Researcher: The target is a DUF6966 domain-containing protein from Burkholderiaceae: MASVKEICSVLIRMSGLLLFCDLEDWACVLIQFANRVEEGCPVVRAEILRLFGGMGSLNDLVLHKDGHVLNDENEVFDALRERLYELIRDQLTLDSENR

The starting minibinder is: NRLKEVEEKLEEAENNLDIVERKYRRLKKYVEALEAGEPVEPPSPGPGAGDPAYLRKRLEQYKNLIENLKELIKELEKERDELIKEIEEAEKKQ

Predicted structure:
Amino acid sequence: MASVKEICSVLIRMSGLLLFCDLEDWACVLIQFANRVEEGCPVVRAEILRLFGGMGSLNDLVLHKDGHVLNDENEVFDALRERLYELIRDQLTLDSENR
Amino acid sequence: NRLKEVEEKLEEAENNLDIVERKYRRLKKYVEALEAGEPVEPPSPGPGAGDPAYLRKRLEQYKNLIENLKELIKELEKERDELIKEIEEAEKKQ
């Protein structure tokens, strides 16, 4: 499905930026989610959405290196994060209707 | 020209400072609640969520970024003010 491929692509691109900033633990988490999306895990999208909420979330990250904020990298990462949220939210419409 | 470049860098640094300060305060409040044993929302499934020691390392990094940004802003404001004065003096001499 085209949206599965786009979700996986976004997660992998985000993981690359995180690796560049020495955030290997976050990069590993996103790669694992990409694999689970590819495999069709039924609950994975709800789990990805939780990365945007709660303390210590994706929204708390600032990409930096050597004591400096990385402006271009943060701009790309933020755009990917917004796109990921849109993709996941749109696919969870049935789940939100059940609450 | 140099004044425009300095003003652009200053705006960028001020925006970054606002972003990092907001994230720092949000995260610090959460970490303090964890350490006090207060009720908190369920943590994100991300690395180290719910672990104050892990999160304090991130807070230290953000505190360092904030201090670096404040120093940079001071330097850029000084350079901007000097350039404005130089331009005004050059215009008086024409």
């Amino acid at each position: 499905m085209a949206s599965v491929k786009e979700i996986c692509s976004v997660l992998i691109r985000m993981s690359g930026l995180l690796l560049f900033c020495d955030l290997e633990d976050w990069a590993c988490v996103l790669i694992q989610f990409a694999n689970r999306v590819e495999e069709g895990c039924p609950v994975v999208r709800a789990e990805i959405l939780r990365l945007f909420g709660g303390m210590g979330s994706l929204n708390d990250l600032v990409l930096h290196k050597d004591g400096h904020v990385l402006n271009d990298e943060n701009e790309v990462f933020d755009a990917l994060r917004e796109r990921l949220y849109e993709l996941i939210r749109d696919q969870l419409t049935l789940d939100s209707e059940n609450r | 020209n140099r004044l425009k470049e300095v003003e652009e860098k200053l705006e960028e640094a001020e925006n970054n400072l606002d972003i990092v300060e907001r994230k720092y305060r949000r995260l610090k409040k959460y970490v303090e609640a964890l350490e006090a044993g207060e009720p908190v929302e369920p943590p994100s499934p991300g690395p180290g969520a719910g672990d104050p020691a892990y999160l304090r390392k991130r807070l230290e990094q953000y505190k360092n970024l904030i201090e670096n940004l404040k120093e940079l802003i001071k330097e850029l404001e000084k350079e901007r003010d000097e350039l404005i004065k130089e331009i005004e003096e050059a215009e008086k001499k024409q």

Where do they meet?

Modeller: Two binder helices cover the target's stretch from Met55 to Asn71, while their connecting loop reaches target Asp25, Trp26, Val29, Arg50 and Leu51. All structures and effects on binding here are computed, not measured.

Researcher: What does p.Leu27Trp/p.Ser44Ile do to the binder?

Modeller: Predicted affinity decreases. Both larger side chains, in the first helix and loop respectively, settle against target Gly56, and Ile44 also against Met55. However, binder Lys23 loses its hydrogen bond to target Leu61, so the bulk may disturb neighbouring contacts.

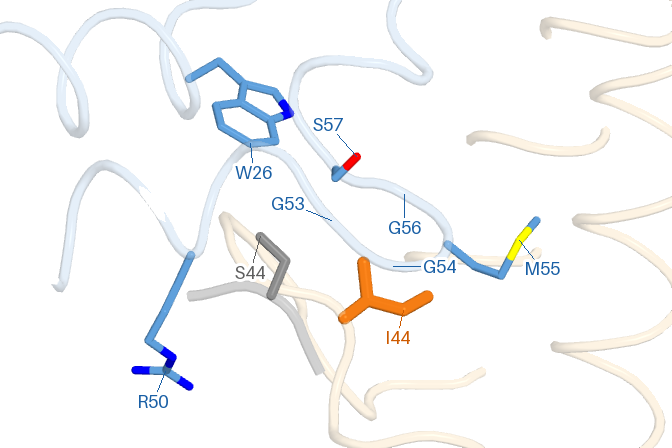
Binder p.Ser44Ile near target Met55 and Gly56, with the old side chain gray, the new orange and target residues blue. Only one of the repeated predictions is pictured each time, with dashes for its possible hydrogen bonds; only those that persist from model to model count as bonds in the text.

Researcher: And p.Pro42His/p.Gly46Leu, in the loop?

Modeller: This mutant is a poorer predicted binder. His42 only grazes the target. Leu46 adds contacts with target Trp26, Leu51, Ser57 and Leu58, but binder Tyr54 loses its hydrogen bond to target Asp25.

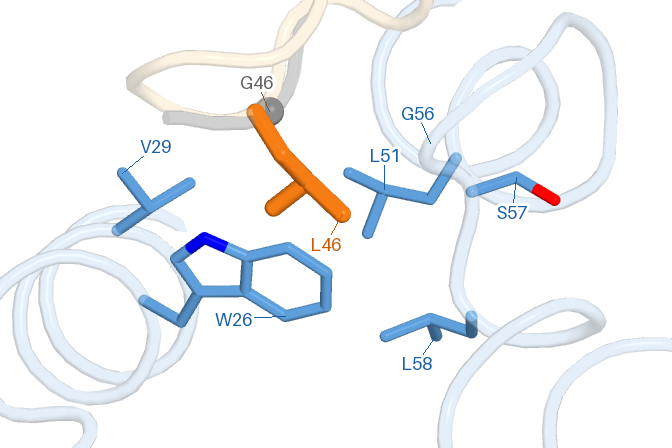
Binder p.Gly46Leu near target Trp26, Leu51 and Leu58.

Researcher: What about p.Tyr54His/p.Leu65Ala, in the second helix?

Modeller: Predicted affinity decreases, and the binder cannot be placed reliably. Tyr54 originally bonds to target Asp25, and Leu65 lies against the target's His64 to Val69 loop, which alanine may be too small to cover.

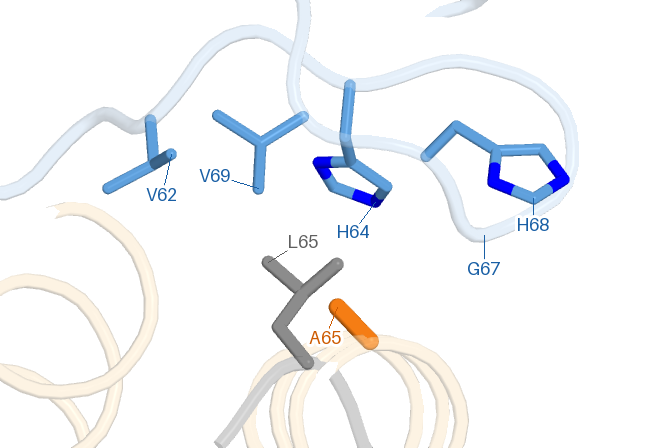
Binder p.Leu65Ala near target His64 and Val69.

Researcher: How does p.Arg26Tyr/p.Leu27Trp/p.Tyr62Leu fare?

Modeller: It is a far poorer predicted binder, with uncertain placement. The mutations remove the groups through which Arg26 forms a salt bridge with target Asp60 and Tyr62 bonds to the target backbone, though their effects cannot be separated.

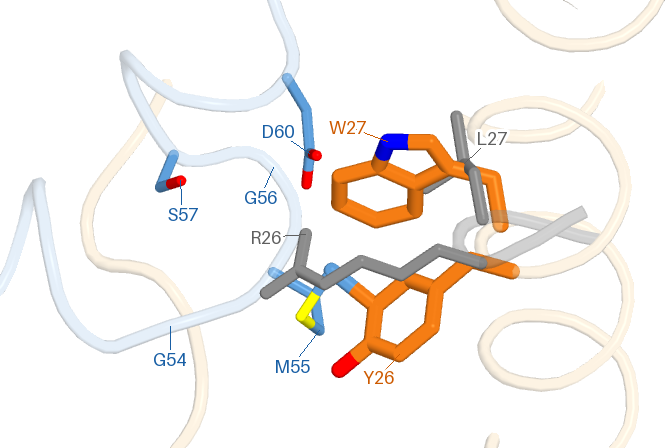
Binder p.Arg26Tyr/p.Leu27Trp near target Met55 and Asp60.

Researcher: And p.Glu12Asp/p.Arg26Trp/p.Glu41Met?

Modeller: Predicted affinity decreases sharply, leaving no dependable geometry. Tryptophan cannot replace that salt bridge, and the shorter Asp12 may miss target Asn71, Glu12's partner. Loop residue Glu41 has little contact to lose.

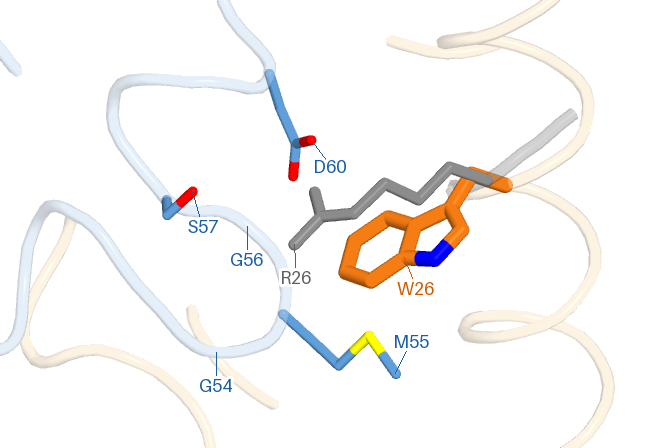
Binder p.Arg26Trp near target Met55 and Asp60.

Researcher: What follows from p.Asn16Glu/p.Lys23Gln/p.Ala49Leu?

Modeller: A much poorer predicted binder, whose position is unresolved. Originally, Asn16 bonds to target Asn71, Lys23 bonds to the backbone of target Asn59 and Leu61, and Ala49 skims target Met55. Losing lysine's positive charge beside target Asp60 may contribute.

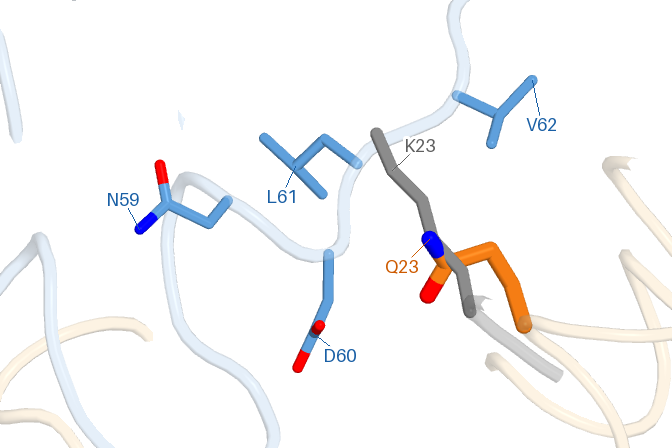
Binder p.Lys23Gln near target Asn59, Asp60 and Leu61.

Researcher: And p.Ser44Tyr/p.Gln61Tyr/p.Leu65Gln?

Modeller: Predicted affinity decreases greatly, and the new contacts are uncertain. Tyrosines might crowd the target's glycine-rich loop and disrupt Gln61's bond to target His64, while Gln65 makes a hydrophobic contact polar.

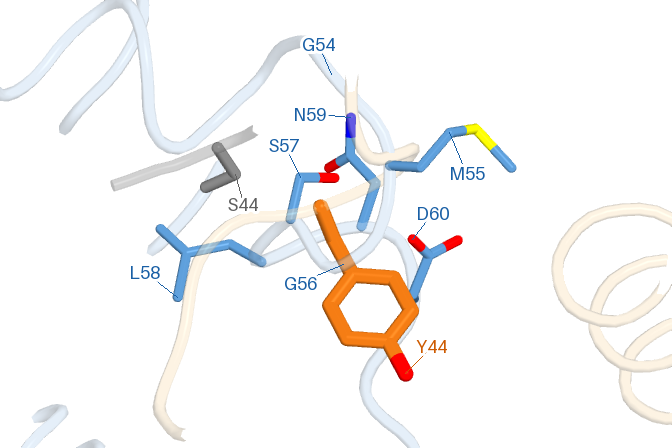
Binder p.Ser44Tyr, overlaid on the earlier design's pose, near target Gly54 to Asp60.

Researcher: What about p.Asn16Gln/p.Tyr62Val?

Modeller: This is a far poorer predicted binder, without a trustworthy placement. Valine may not reach target Val62 as the aromatic ring does, and the longer Gln16 may misalign with target Asn71.

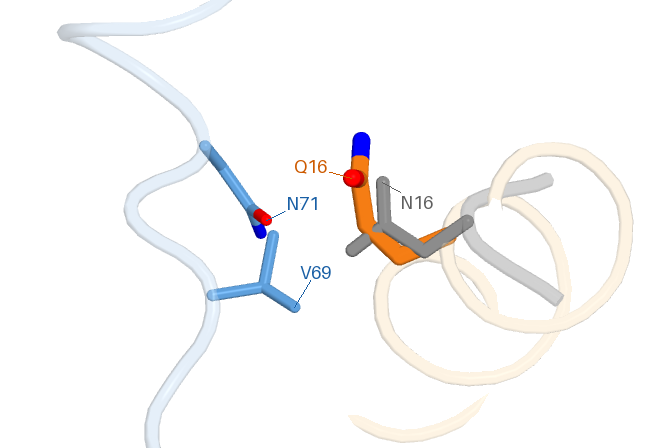
Binder p.Asn16Gln near target Val69 and Asn71.

Researcher: And p.Glu12Gln/p.Tyr54Lys/p.Gln61Glu?

Modeller: Predicted affinity increases, making this the best design so far. Gln12 and Glu61 preserve hydrogen bonds to target Asn71 and His64, while Lys54 gives up the bond to target Asp25. Binder Leu27 gains contact with target Met55, and binder Pro45 loses target Leu51. Added positive charge near acidic Asp25 might help, but the contacts offer no clear explanation.

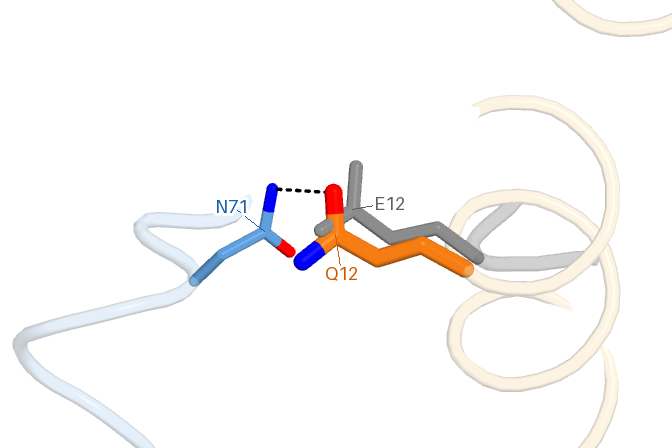
Binder p.Glu12Gln near target Asn71.

Researcher: With those carried forward, what does p.Pro43Phe/p.Gly46Leu do?

Modeller: Predicted affinity decreases. Phe43 hardly engages, whereas Leu46 nestles among target Trp26, Val29, Leu51 and Leu58. Other contacts form too, but binder Leu27 loses target Met55. Both Leu46 mutants fare worse, perhaps because the loop needs glycine, although each also replaces a proline.

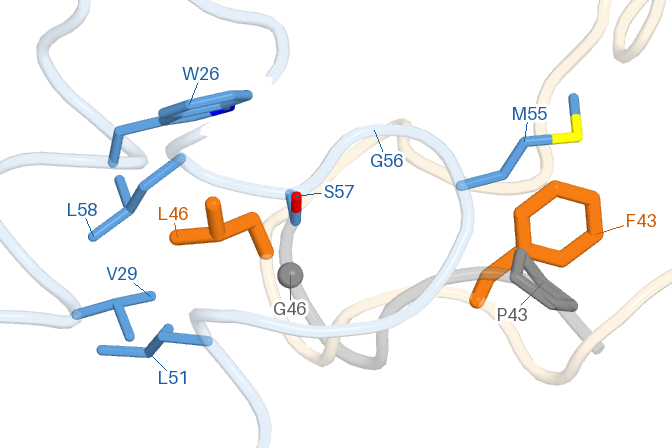
Binder p.Pro43Phe/p.Gly46Leu near target Trp26, Leu51 and Met55.

Researcher: And p.Glu61His/p.Tyr62His?

Modeller: It is a much poorer predicted binder, with no reliable arrangement. The histidines may match neither glutamate as a partner for target His64 nor tyrosine as a cover for hydrophobic target Val62.

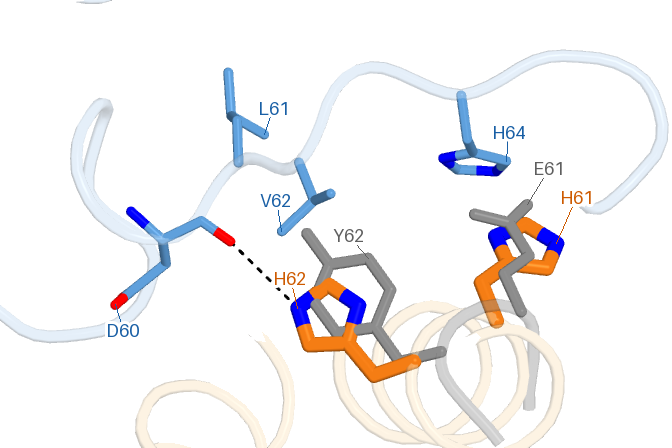
Binder p.Glu61His/p.Tyr62His near target Val62 and His64.

Researcher: How does p.Pro45Gly/p.Arg58Gln fare?

Modeller: It is a better predicted binder and becomes the best design so far. Where proline rests against target Arg50, Gly45 forms a backbone-to-backbone hydrogen bond. Gln58, replacing a loosely engaged second-helix arginine, bonds to target Asp60's backbone, and binder Ser44 gains a bond to target Gly56's backbone. Glycine's flexibility and backbone NH may improve the fit, but either mutation could be responsible.

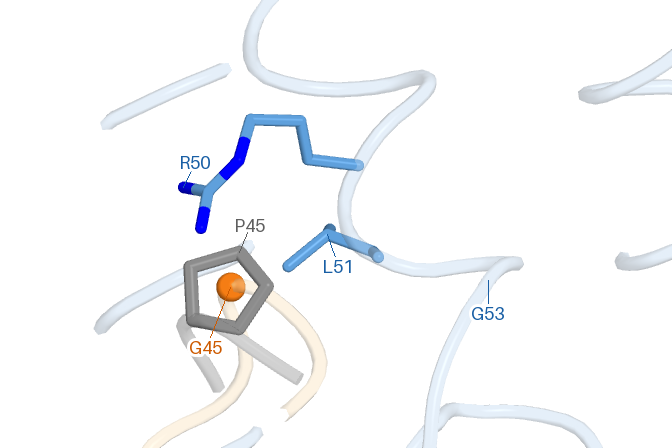
Binder p.Pro45Gly near target Arg50, Leu51 and Gly53.

Researcher: On that background, what about p.Arg26Lys/p.Pro47Gly/p.Glu61Gln?

Modeller: Predicted affinity decreases steeply, and the binder sits differently. Position 26 loses target Met55 and Asp60, position 47 loses target Asp25, Trp26 and Val29, and position 61 leaves target His64. Glutamine at 61 works in the starting design, casting more suspicion on the other mutations.

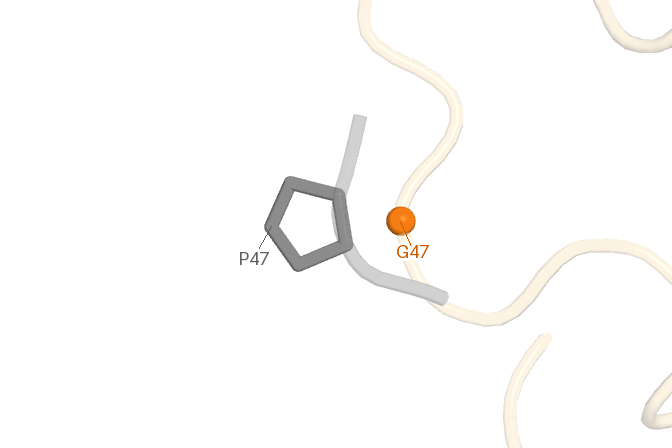
Binder p.Pro47Gly, with the old binder overlaid on the new pose and no target residue close enough to draw.

Researcher: And p.Lys4Glu/p.Tyr62Phe/p.Gln94Gly?

Modeller: Predicted affinity is about the same. Positions 4 and 94 lie outside the interface. Phe62 still leans on target Val62 but lacks the hydroxyl for bonding to the target backbone. Binder Gln12 also loses target Asn71, and binder Leu27 loses target Asp60, at no evident cost.

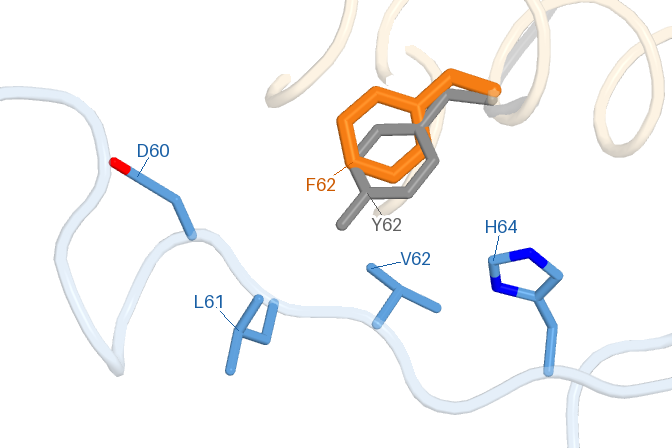
Binder p.Tyr62Phe near target Asp60 and Val62.

Researcher: What about p.Ala33Lys/p.Gln94Gly?

Modeller: It is a comparable predicted binder. Neither position, in the first helix or at the C-terminus, steadily contacts the target before or after.

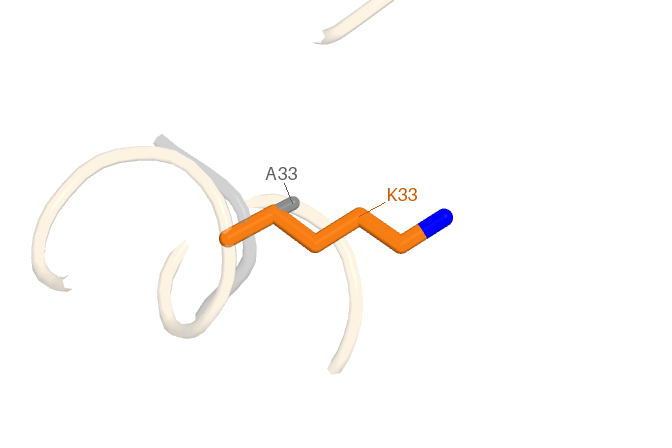
Binder p.Ala33Lys, with no target residue close enough to draw.

Researcher: And p.Tyr62Phe/p.Gln94Gly?

Modeller: Predicted affinity hardly changes. The ring again stays against target Val62 without its hydrogen bonds, suggesting that it matters more than the hydroxyl.

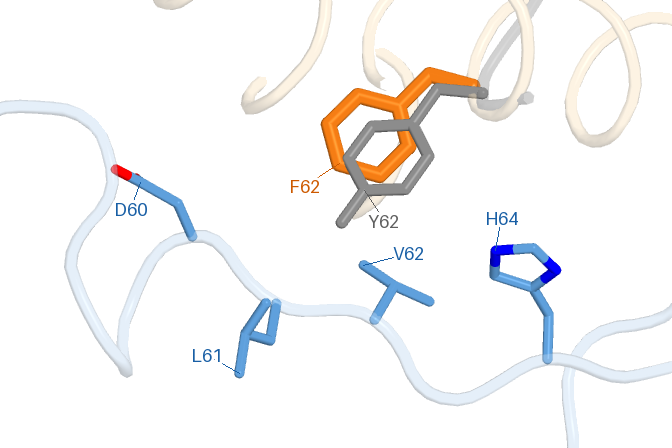
Binder p.Tyr62Phe beside target Asp60, Leu61 and Val62.

Researcher: How does p.Ile19Val/p.Lys63Glu/p.Gln94Gly fare?

Modeller: Predicted affinity stays roughly level. Val19 in the first helix merely brushes target Val62, while position 63 in the second has no lasting target contact with either charge.

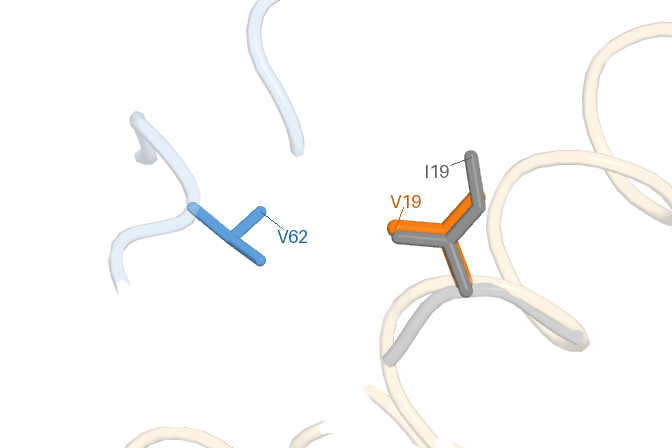
Binder p.Ile19Val near target Val62.

Researcher: And p.Tyr62Phe/p.Glu88Asp?

Modeller: This mutant is a similar predicted binder. Position 88 is off the interface, and Phe62 keeps its contact with target Val62. Losing the hydroxyl's bonds, and binder Glu61's bond to target His64, appears tolerable.

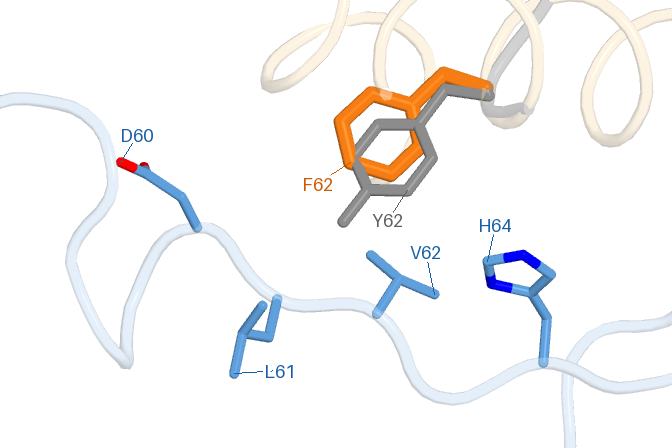
Binder p.Tyr62Phe near target Val62 and His64.

Researcher: Which design is best overall?

Modeller: The one carrying p.Glu12Gln/p.Pro45Gly/p.Tyr54Lys/p.Arg58Gln/p.Gln61Glu, a far better predicted binder than the start, with a confidently modelled interface: NRLKEVEEKLEQAENNLDIVERKYRRLKKYVEALEAGEPVEPPSGGPGAGDPAKLRKQLEEYKNLIENLKELIKELEKERDELIKEIEEAEKKQ

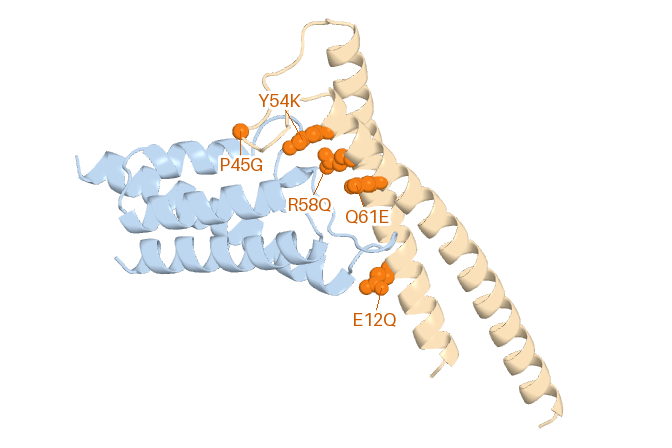
The final complex, target pale blue and binder pale orange, with side chains that differ from the start as orange spheres.

Researcher: What does this target want from a binder?

Modeller: Mutations come in groups, so individual preferences are inferences. In the binder's helices, the predictions favor positive Lys23 and Arg26 around target Asp60, Leu27 and Tyr30 against target Met55, tyrosine or phenylalanine at 62 over target Val62, and hydrophobic Leu65 beside target Val69. Binder Gln12, Asn16, Gln58, Glu61 and Asn68 supply polar groups for hydrogen bonds.

In the binder's loop, they favor small Ser44 and Gly45 bonding to the target backbone, followed by Gly46, with Pro47 against target Trp26. They disfavor mutants that add bulk to this loop, even when contacts are gained, or that give up the binder's Lys23, Arg26, Pro47, Leu65 or six-membered ring at 62.